# Nanobody substitutions at a mixed polar and apolar site on SmaPI

This site on SmaPI, from Serratia, poses a problem of mixed chemistry. Leucine, proline and aromatic side chains lie among charged groups and exposed backbone, so a binder must cover apolar surface without stranding polar atoms away from water.

Target sequence: MASSLVLPSAQSLAGEWQVARGDTQCRVALRADKQPAANGYQLQDEQQCLQTLLTAPAAGWRPAPDGIALLQADGATLAFFSRDGDVYRHRIGDEDGLTLKALD

Starting nanobody: EVQLVESGGGVVQPGGSLRLSCAASGFTISEAVLYWYRQAAGIERELIASISSAGSTYYVDSVKGRFTISRDNSENTMYLQMNSLRAEDTGLYYCAADRYDDDGVFVYYWGQGTLVTVSS

Predicted starting complex, target first:
């Protein structure tokens, strides 16, 4: 038997967000418009900033019970940000991780 | 009705291997993103691996190189091959799947878990 969990809706999480590592930060929009090819929702990064922080361009996102995943256009997970209060964190080995935080 | 049933857990010595299975029914996995989570005593469930509908994989650092997630859409089943097991891998392993519900909202479905114990 499977159990289901209702997550915060994409509309409740949609908005302007900051992805940061140290002094470098990117402002992106998490949108509630679906991105079916990625099995998720659209991400807007008009300055193409995230590819300076991640290994590839981010084109989508999806909510998870314990965080938020940022996705490539084909649905591959680029980074998983675990919820830590009002901030989401993605750790990379021994280095400083990334943070994802809603703006406003 | 959606069901996810894990199997393959057991007791194994450090350095050993196990293969977990997650059989899905009530939906086809071909368009779902599939996940393995684990829960050790006193700790919240943590993501350890995922596989997209296109087959792209993601692993947390603690299991990378030791665990392999895979899917077999024709058998509607996901697998986790666990090699070089360590004591810290002990825990209850859950499979999960997301899908759009009838209203177009992501819903996560969880299995009941299968216990893996790594002890010397």
């Amino acid at each position: 038997m499977a159990s289901s969990l209702v997550l915060p809706s994409a509309q409740s999480l949609a908005g302007e967000w900051q992805v940061a590592r140290g002094d470098t930060q990117c402002r992106v929009a998490l949108r509630a418009d679906k991105q079916p090819a990625a099995n998720g929702y659209q991400l807007q990064d008009e300055q193409q900033c995230l590819q300076t922080l991640l290994t590839a361009p981010a084109a989508g996102w999806r909510p998870a019970p314990d965080g938020i995943a940022l996705l490539q256009a084909d649905g591959a997970t680029l980074a998983f940000f675990s919820r830590d209060g009002d901030v989401y964190r993605h750790r990379i080995g021994d280095e400083d991780g990334l943070t994802l935080k809603a703006l406003d | 009705e959606v069901q996810l049933v894990e199997s393959g857990g057991g007791v194994v010595q450090p350095g050993g291997s196990l293969r977990l299975s997650c059989a899905a029914s009530g939906f086809t996995i071909s368009e779902a993103v599939l996940y393995w989570y684990r829960q050790a005593a006193g700790i919240e469930r943590e993501l350890i691996a995922s596989i997209s509908s296109a087959g792209s994989t993601y692993y947390v650092d603690s299991v990378k190189g030791r665990f392999t997630i895979s899917r077999d859409n024709s058998e509607n089943t996901m697998y986790l091959q666990m090699n070089s097991l360590r004591a810290e891998d002990t825990g209850l392993y859950y499979c999960a799947a997301d899908r759009y519900d009838d209203d177009g909202v992501f819903v996560y479905y969880w299995g009941q878990g299968t216990l893996v114990t790594v002890s010397s």

All structures and binding effects here are computed estimates that await experimental testing. Numbering is sequential along each chain rather than by an antibody scheme, and residues belong to the binder unless marked as the target's.

## Y58N

Tyr58 in CDR2 rests against target Thr77 and Phe80. Following Y58N, the complex is predicted to be less stable. No reliable pose emerges, but a short amide probably cannot cover the surface that the ring does.

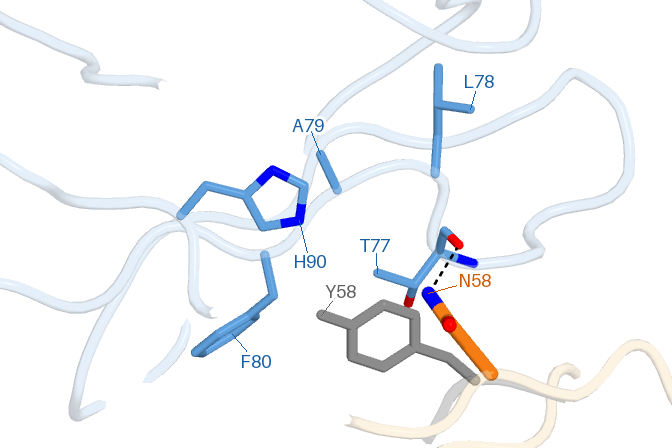
Y58N beside target Thr77 and Phe80, with the old side chain gray, the new one orange and target residues blue. Each close-up shows one of several predicted models, with close polar atoms joined by dashes; some don't hold up in repeat predictions, and the text doesn't count them.

## V105M

Val105 in CDR3 grazes target Tyr41. With V105M in place, the binder is expected to roughly match the running best, still the starting design. Methionine reaches target Ser9, a small polar partner that seems to offer it little, and valine stays.

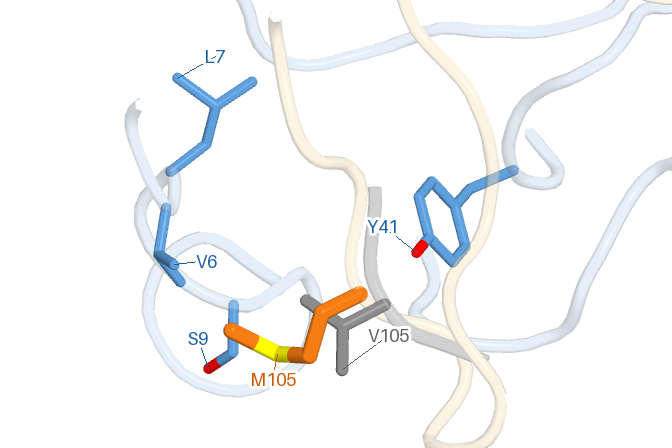
V105M near target Ser9 and Tyr41.

## Y35Q + Y58M

Tyr35 in CDR1 lightly touches target Arg62, while Tyr58 covers target Thr77 and Phe80. The binder with Y35Q + Y58M is predicted to underperform the running best. Its pose is uncertain. Flexible methionine may be a poor replacement for a flat ring, though either substitution could be responsible.

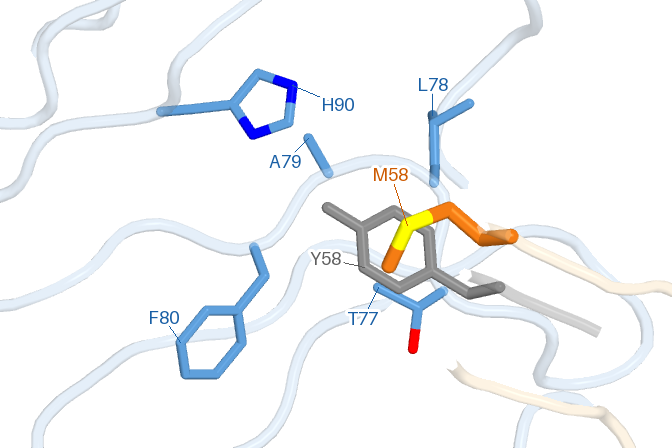
Y58M near target Thr77 and Phe80.

## Y100F + Y108F

In CDR3, Tyr100 contacts target Lys34 and hydrogen-bonds to the backbone of target Gly40. Tyr108 lies against target Leu7, Ala64 and Pro65, with a backbone hydrogen bond to target Leu5. Following Y100F + Y108F, the modelled complex is far more stable, and this design becomes the running best.

Phe100 gives up the hydrogen bond but spreads over target Lys34, Asn39, Gly40 and Tyr41. Phe108 keeps its predecessor's contacts except for target Ala64. Removing the hydroxyls plausibly makes the rings cheaper to bury, although this design cannot divide the credit between them.

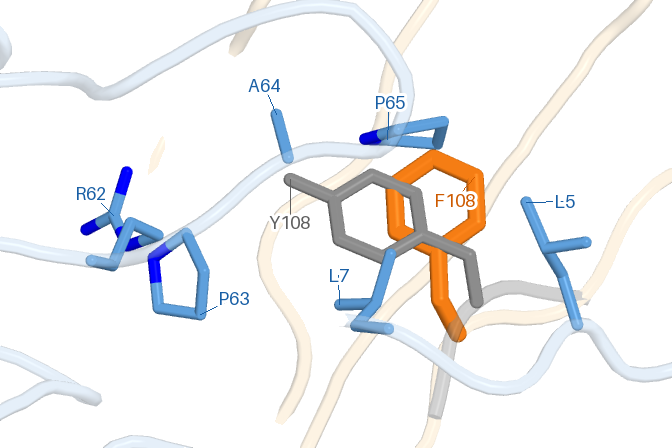
Y108F among target Leu5, Leu7 and Pro65.

## T57A

Thr57 in CDR2 has no lasting contact with the target. With T57A in place, the binder is predicted to outperform the running best, and the substitution is carried forward.

Ala57 makes no steady contact either. Elsewhere, target Asn39 exchanges its hydrogen bond with Asp98 for bonds with Ser53 and the Glu31 backbone. The effect may come from a shift in how the loops sit.

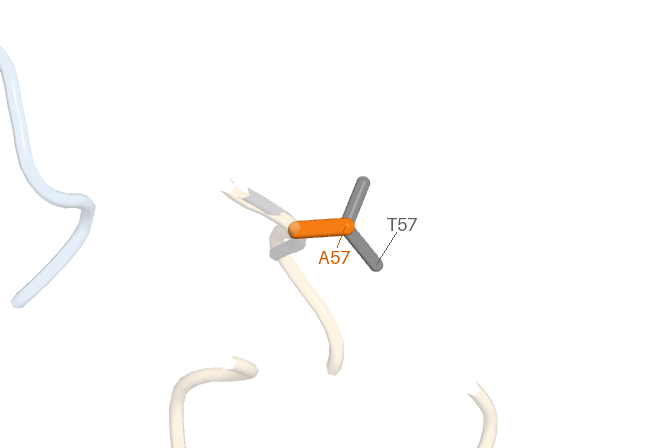
T57A, with no target residue close enough to draw.

## Y58N on the Ala57 background

Tyr58 now hydrogen-bonds to the backbone of target Phe80, besides lying against that residue and target Thr77. The binder with Y58N falls far below the running best in predicted binding. No dependable pose results, but asparagine presumably sacrifices both the packing and the bond.

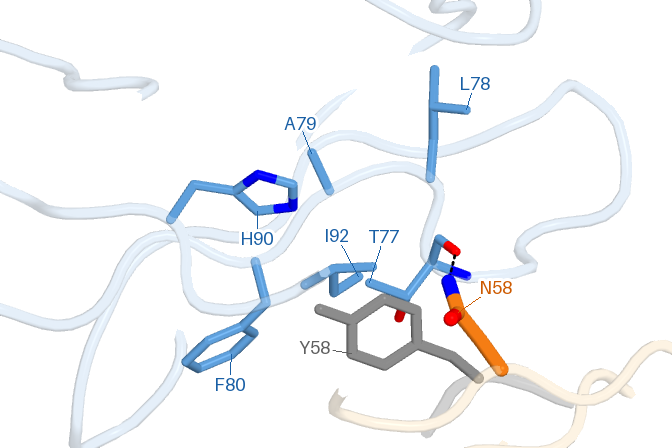
Y58N near target Thr77, Phe80 and His90.

## Y58N + F100W

Tyr58 meets target Thr77 and Phe80, and Phe100 covers target Lys34 and Asn39 through Tyr41. Following Y58N + F100W, the complex is computed to be far less stable. The binder cannot be placed with confidence. Since Y58N alone does similar damage, tryptophan need not be at fault.

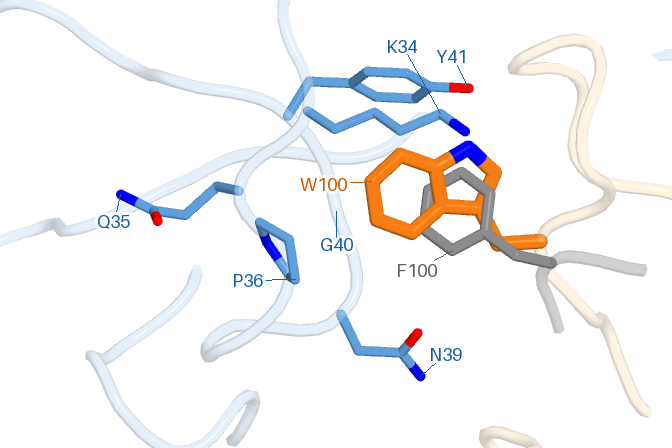
F100W near target Lys34, Asn39 and Tyr41.

## S52T + F108Y

Ser52 in CDR2 skims target Gly75 and Ala76. Phe108 contacts target Leu7 and Pro65 and pairs with the backbone of target Leu5. With S52T + F108Y in place, the binder is expected to underperform the running best by a wide margin.

Thr52 only brushes target Gly75, while Tyr108 keeps the packing but loses the backbone bond. Glu31 and Ser53 also release target Asn39. The added branch and the restored hydroxyl may both disturb the fit.

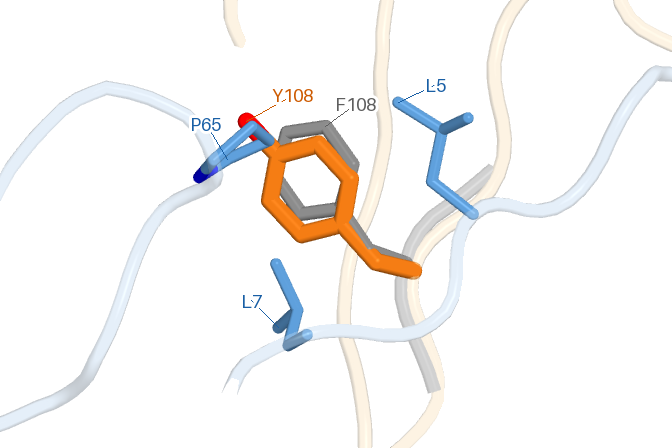
F108Y beside target Leu5, Leu7 and Pro65.

## F108Y

Here the only change is a hydroxyl on the ring that faces target Leu7 and Pro65. The binder with F108Y is predicted to underperform the running best.

Local contacts persist, but target Asn39 switches from Glu31 and Ser53 back to Asp98. This design isolates a preference for phenylalanine at 108, probably because a hydroxyl is poorly accommodated on this apolar patch. It also suggests that S52T adds to the preceding, larger loss.

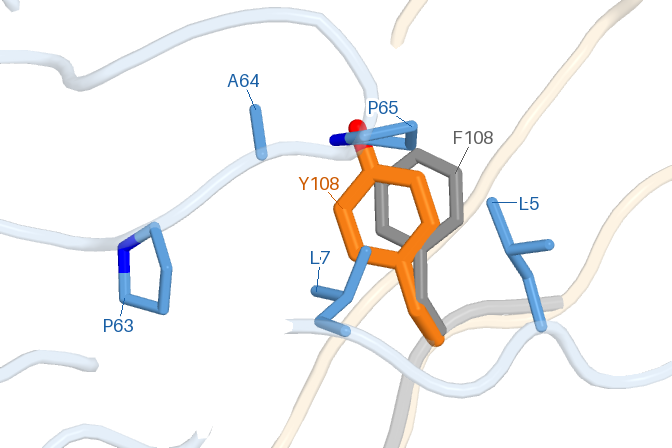
F108Y near target Leu7, Ala64 and Pro65.

## V33W + F108Y

Val33 in CDR1 sits against target Asn39 and Arg62, and Phe108 against target Leu7 and Pro65. Following V33W + F108Y, the modelled complex is far less stable.

Trp33 additionally reaches target Leu71 and Gly75, and Tyr108 retains the local contacts. Asp98 forms a salt bridge with target Arg62, while Phe106 leaves target Asn39. The loss exceeds that of F108Y alone, suggesting that the indole crowds the interface despite touching more of it.

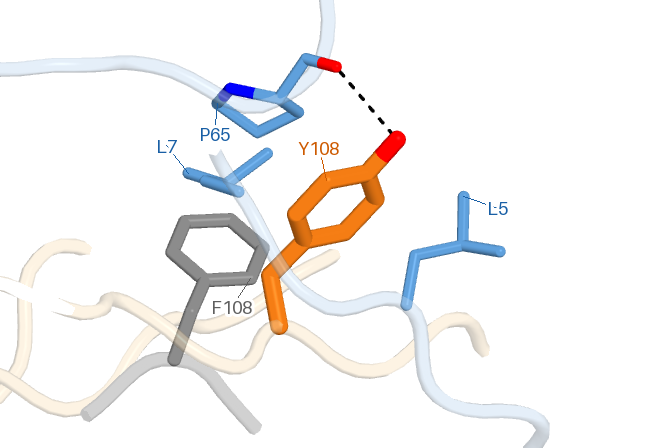
F108Y with target Leu5, Leu7 and Pro65.

## S50D + Y58D

Ser50 in CDR2 just reaches target Thr77, and Tyr58 engages target Thr77 and Phe80. With S50D + Y58D in place, predicted binding drops far below the running best. There is no trustworthy pose to inspect. Losing the ring and desolvating two carboxylates are both plausible costs.

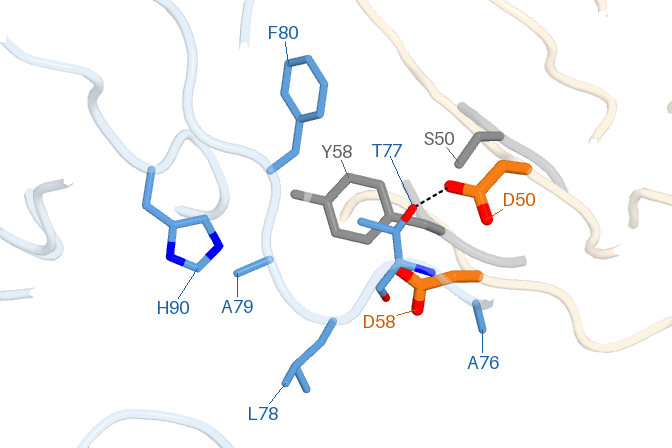
Y58D and S50D near target Thr77 and Phe80.

## S52Q

Ser52 makes only glancing contact with target Gly75 and Ala76. The binder with S52Q is expected to underperform the running best.

Gln52 meets target Gly75 and hydrogen-bonds to its backbone, Asp61 settles against target Gly93, and Asp98 forms a salt bridge with target Arg62. However, Glu31, Val33 and Ser53 all lose target Asn39, which apparently outweighs those gains.

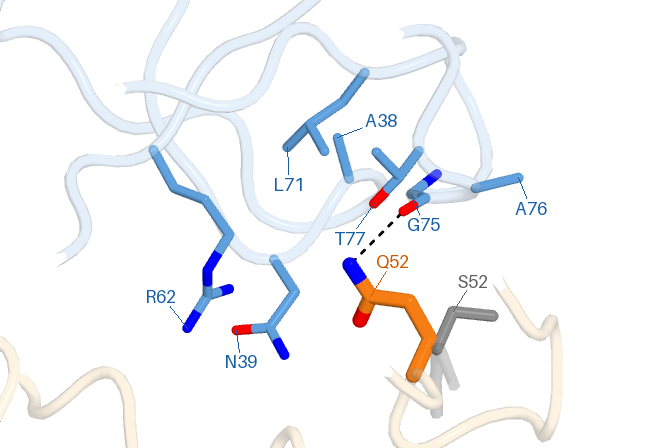
S52Q near target Asn39, Gly75 and Ala76.

## F100W

Phe100 lies across target Lys34, Asn39, Gly40 and Tyr41. Following F100W, the complex is predicted to be about equally stable, so phenylalanine stays. Trp100 covers much the same patch and hydrogen-bonds to target Asn39, but Ser53 loses its own bond to that residue, perhaps an even trade.

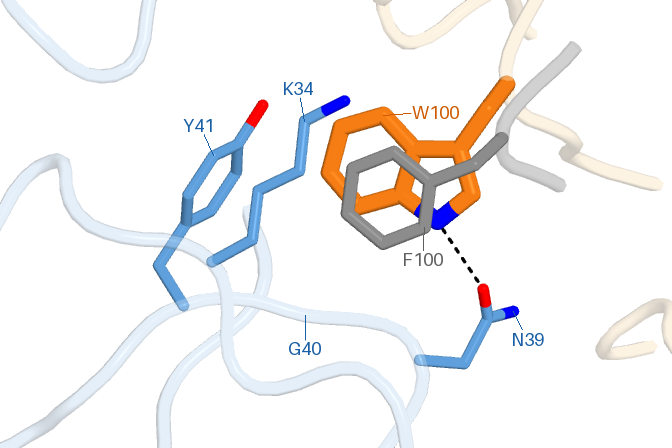
F100W beside target Lys34, Asn39, Gly40 and Tyr41.

## D98S

In the running best, Asp98 of CDR3 only grazes target Arg62 and Pro63. With D98S in place, the binder is predicted to outperform the running best by a large margin and replaces it.

Ser98 itself scarcely touches target Arg62. The target's N-terminal segment changes partners: Arg45 contacts target Leu5, and Trp110 hydrogen-bonds to that residue's backbone in place of Phe108. Tyr109 releases target Ser4, and Trp110 loses its bond to target Ser3. These exchanges do not clearly explain the gain, which may come from removing a poorly compensated charge.

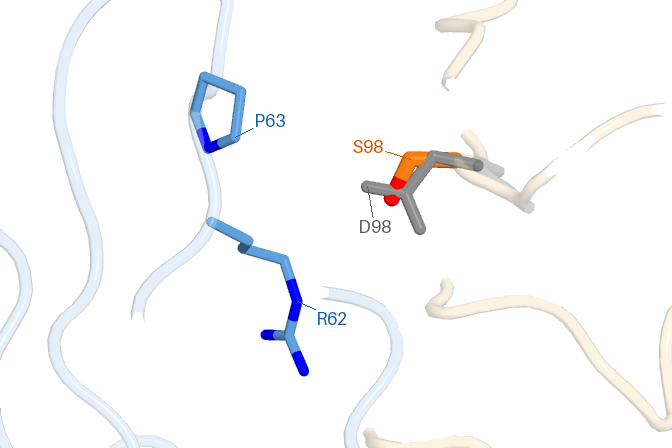
D98S near target Arg62 and Pro63.

## S52Q on the Ser98 background

Ser52 now brushes only target Gly75. The binder with S52Q roughly matches the running best in computed binding, and serine stays. Gln52 contacts target Gly75 and hydrogen-bonds to the backbone of target Asp74, this time without disrupting contacts at target Asn39. Its cost therefore seems to depend on the surrounding residues.

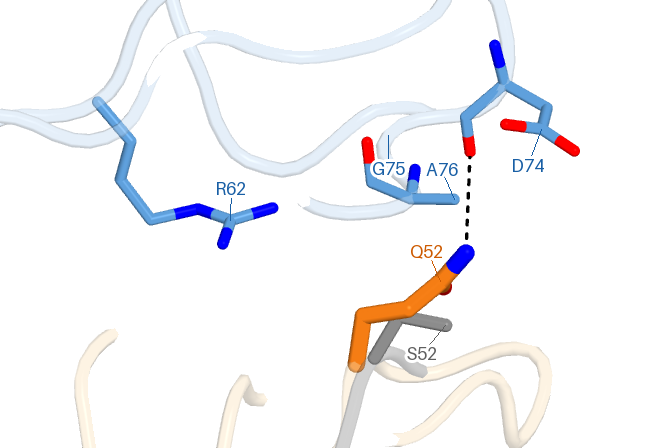
S52Q near target Asp74 and Gly75.

## S53T

Ser53 in CDR2 hydrogen-bonds to target Asn39. Following S53T, the modelled complex is about equally stable, and the substitution is not kept. Threonine preserves the bond, which probably explains the tolerance, although Phe106 loses contact with target Asn39.

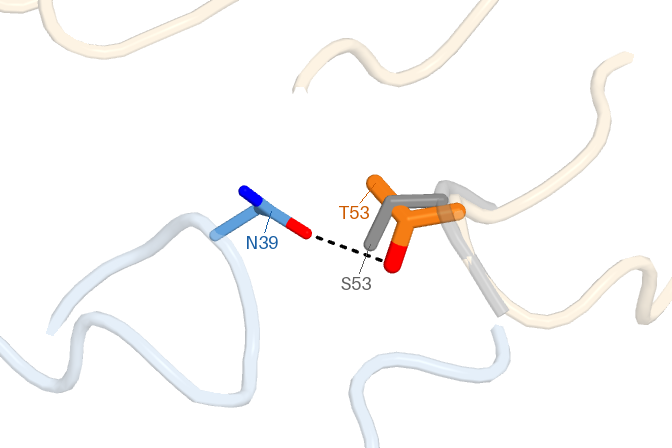
S53T beside target Asn39.

## F100L

Phe100 spans target Lys34, Asn39, Gly40 and Tyr41. With F100L in place, the binder is expected to underperform the running best.

Leu100 reaches only target Lys34 and Tyr41, and Gly104 loses its backbone bond to target Lys34. Phe106 gains target Gly40, while contacts along the target's N-terminus rearrange. A broad aromatic face seems to cover this patch better than a branched chain.

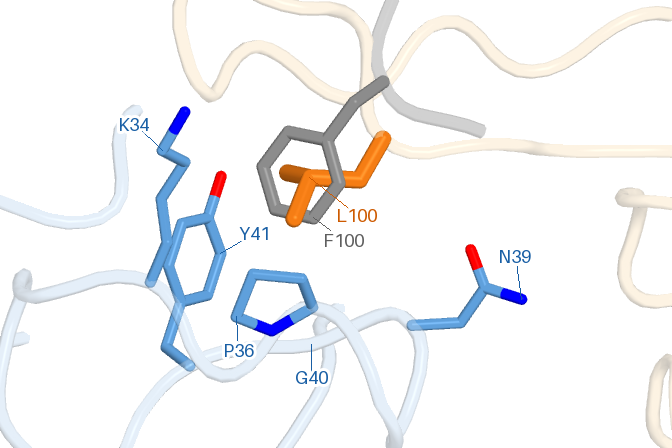
F100L near target Lys34, Asn39, Gly40 and Tyr41.

## T57A + D98S + Y100F + Y108F

The best design overall carries these four substitutions. It has a confidently modelled interface and is predicted to bind far better than the starting nanobody.

Final sequence: EVQLVESGGGVVQPGGSLRLSCAASGFTISEAVLYWYRQAAGIERELIASISSAGSAYYVDSVKGRFTISRDNSENTMYLQMNSLRAEDTGLYYCAASRFDDDGVFVFYWGQGTLVTVSS

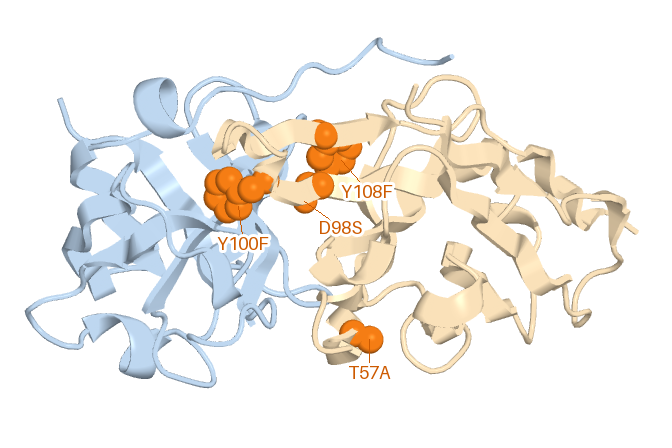
The whole final complex, with the target pale blue, the binder pale orange and side chains that differ from the start as orange spheres.

The predictions favor aromatic side chains on three patches. Tyr58 covers target Thr77, Ala79 and Phe80, and every design replacing it fares worse. Position 100 accepts phenylalanine or tryptophan against target Lys34 and Asn39 through Tyr41, with leucine less suitable. Position 108 prefers phenylalanine to tyrosine against target Leu7 and Pro65. Phe106 and the framework residues Tyr37, Arg45, Leu47, Asp61 and Trp110 also make contacts, though their importance is untested.

Around these rings, the predictions favor small, uncharged residues: alanine at 57, serine at 98, and serine or threonine at 53 to bond with target Asn39. They argue against aspartate at 98, even where it can form a salt bridge, and more tentatively against tryptophan at 33. Enlarging Ser52 brings no predicted benefit and can be costly when the contacts around target Asn39 are lost.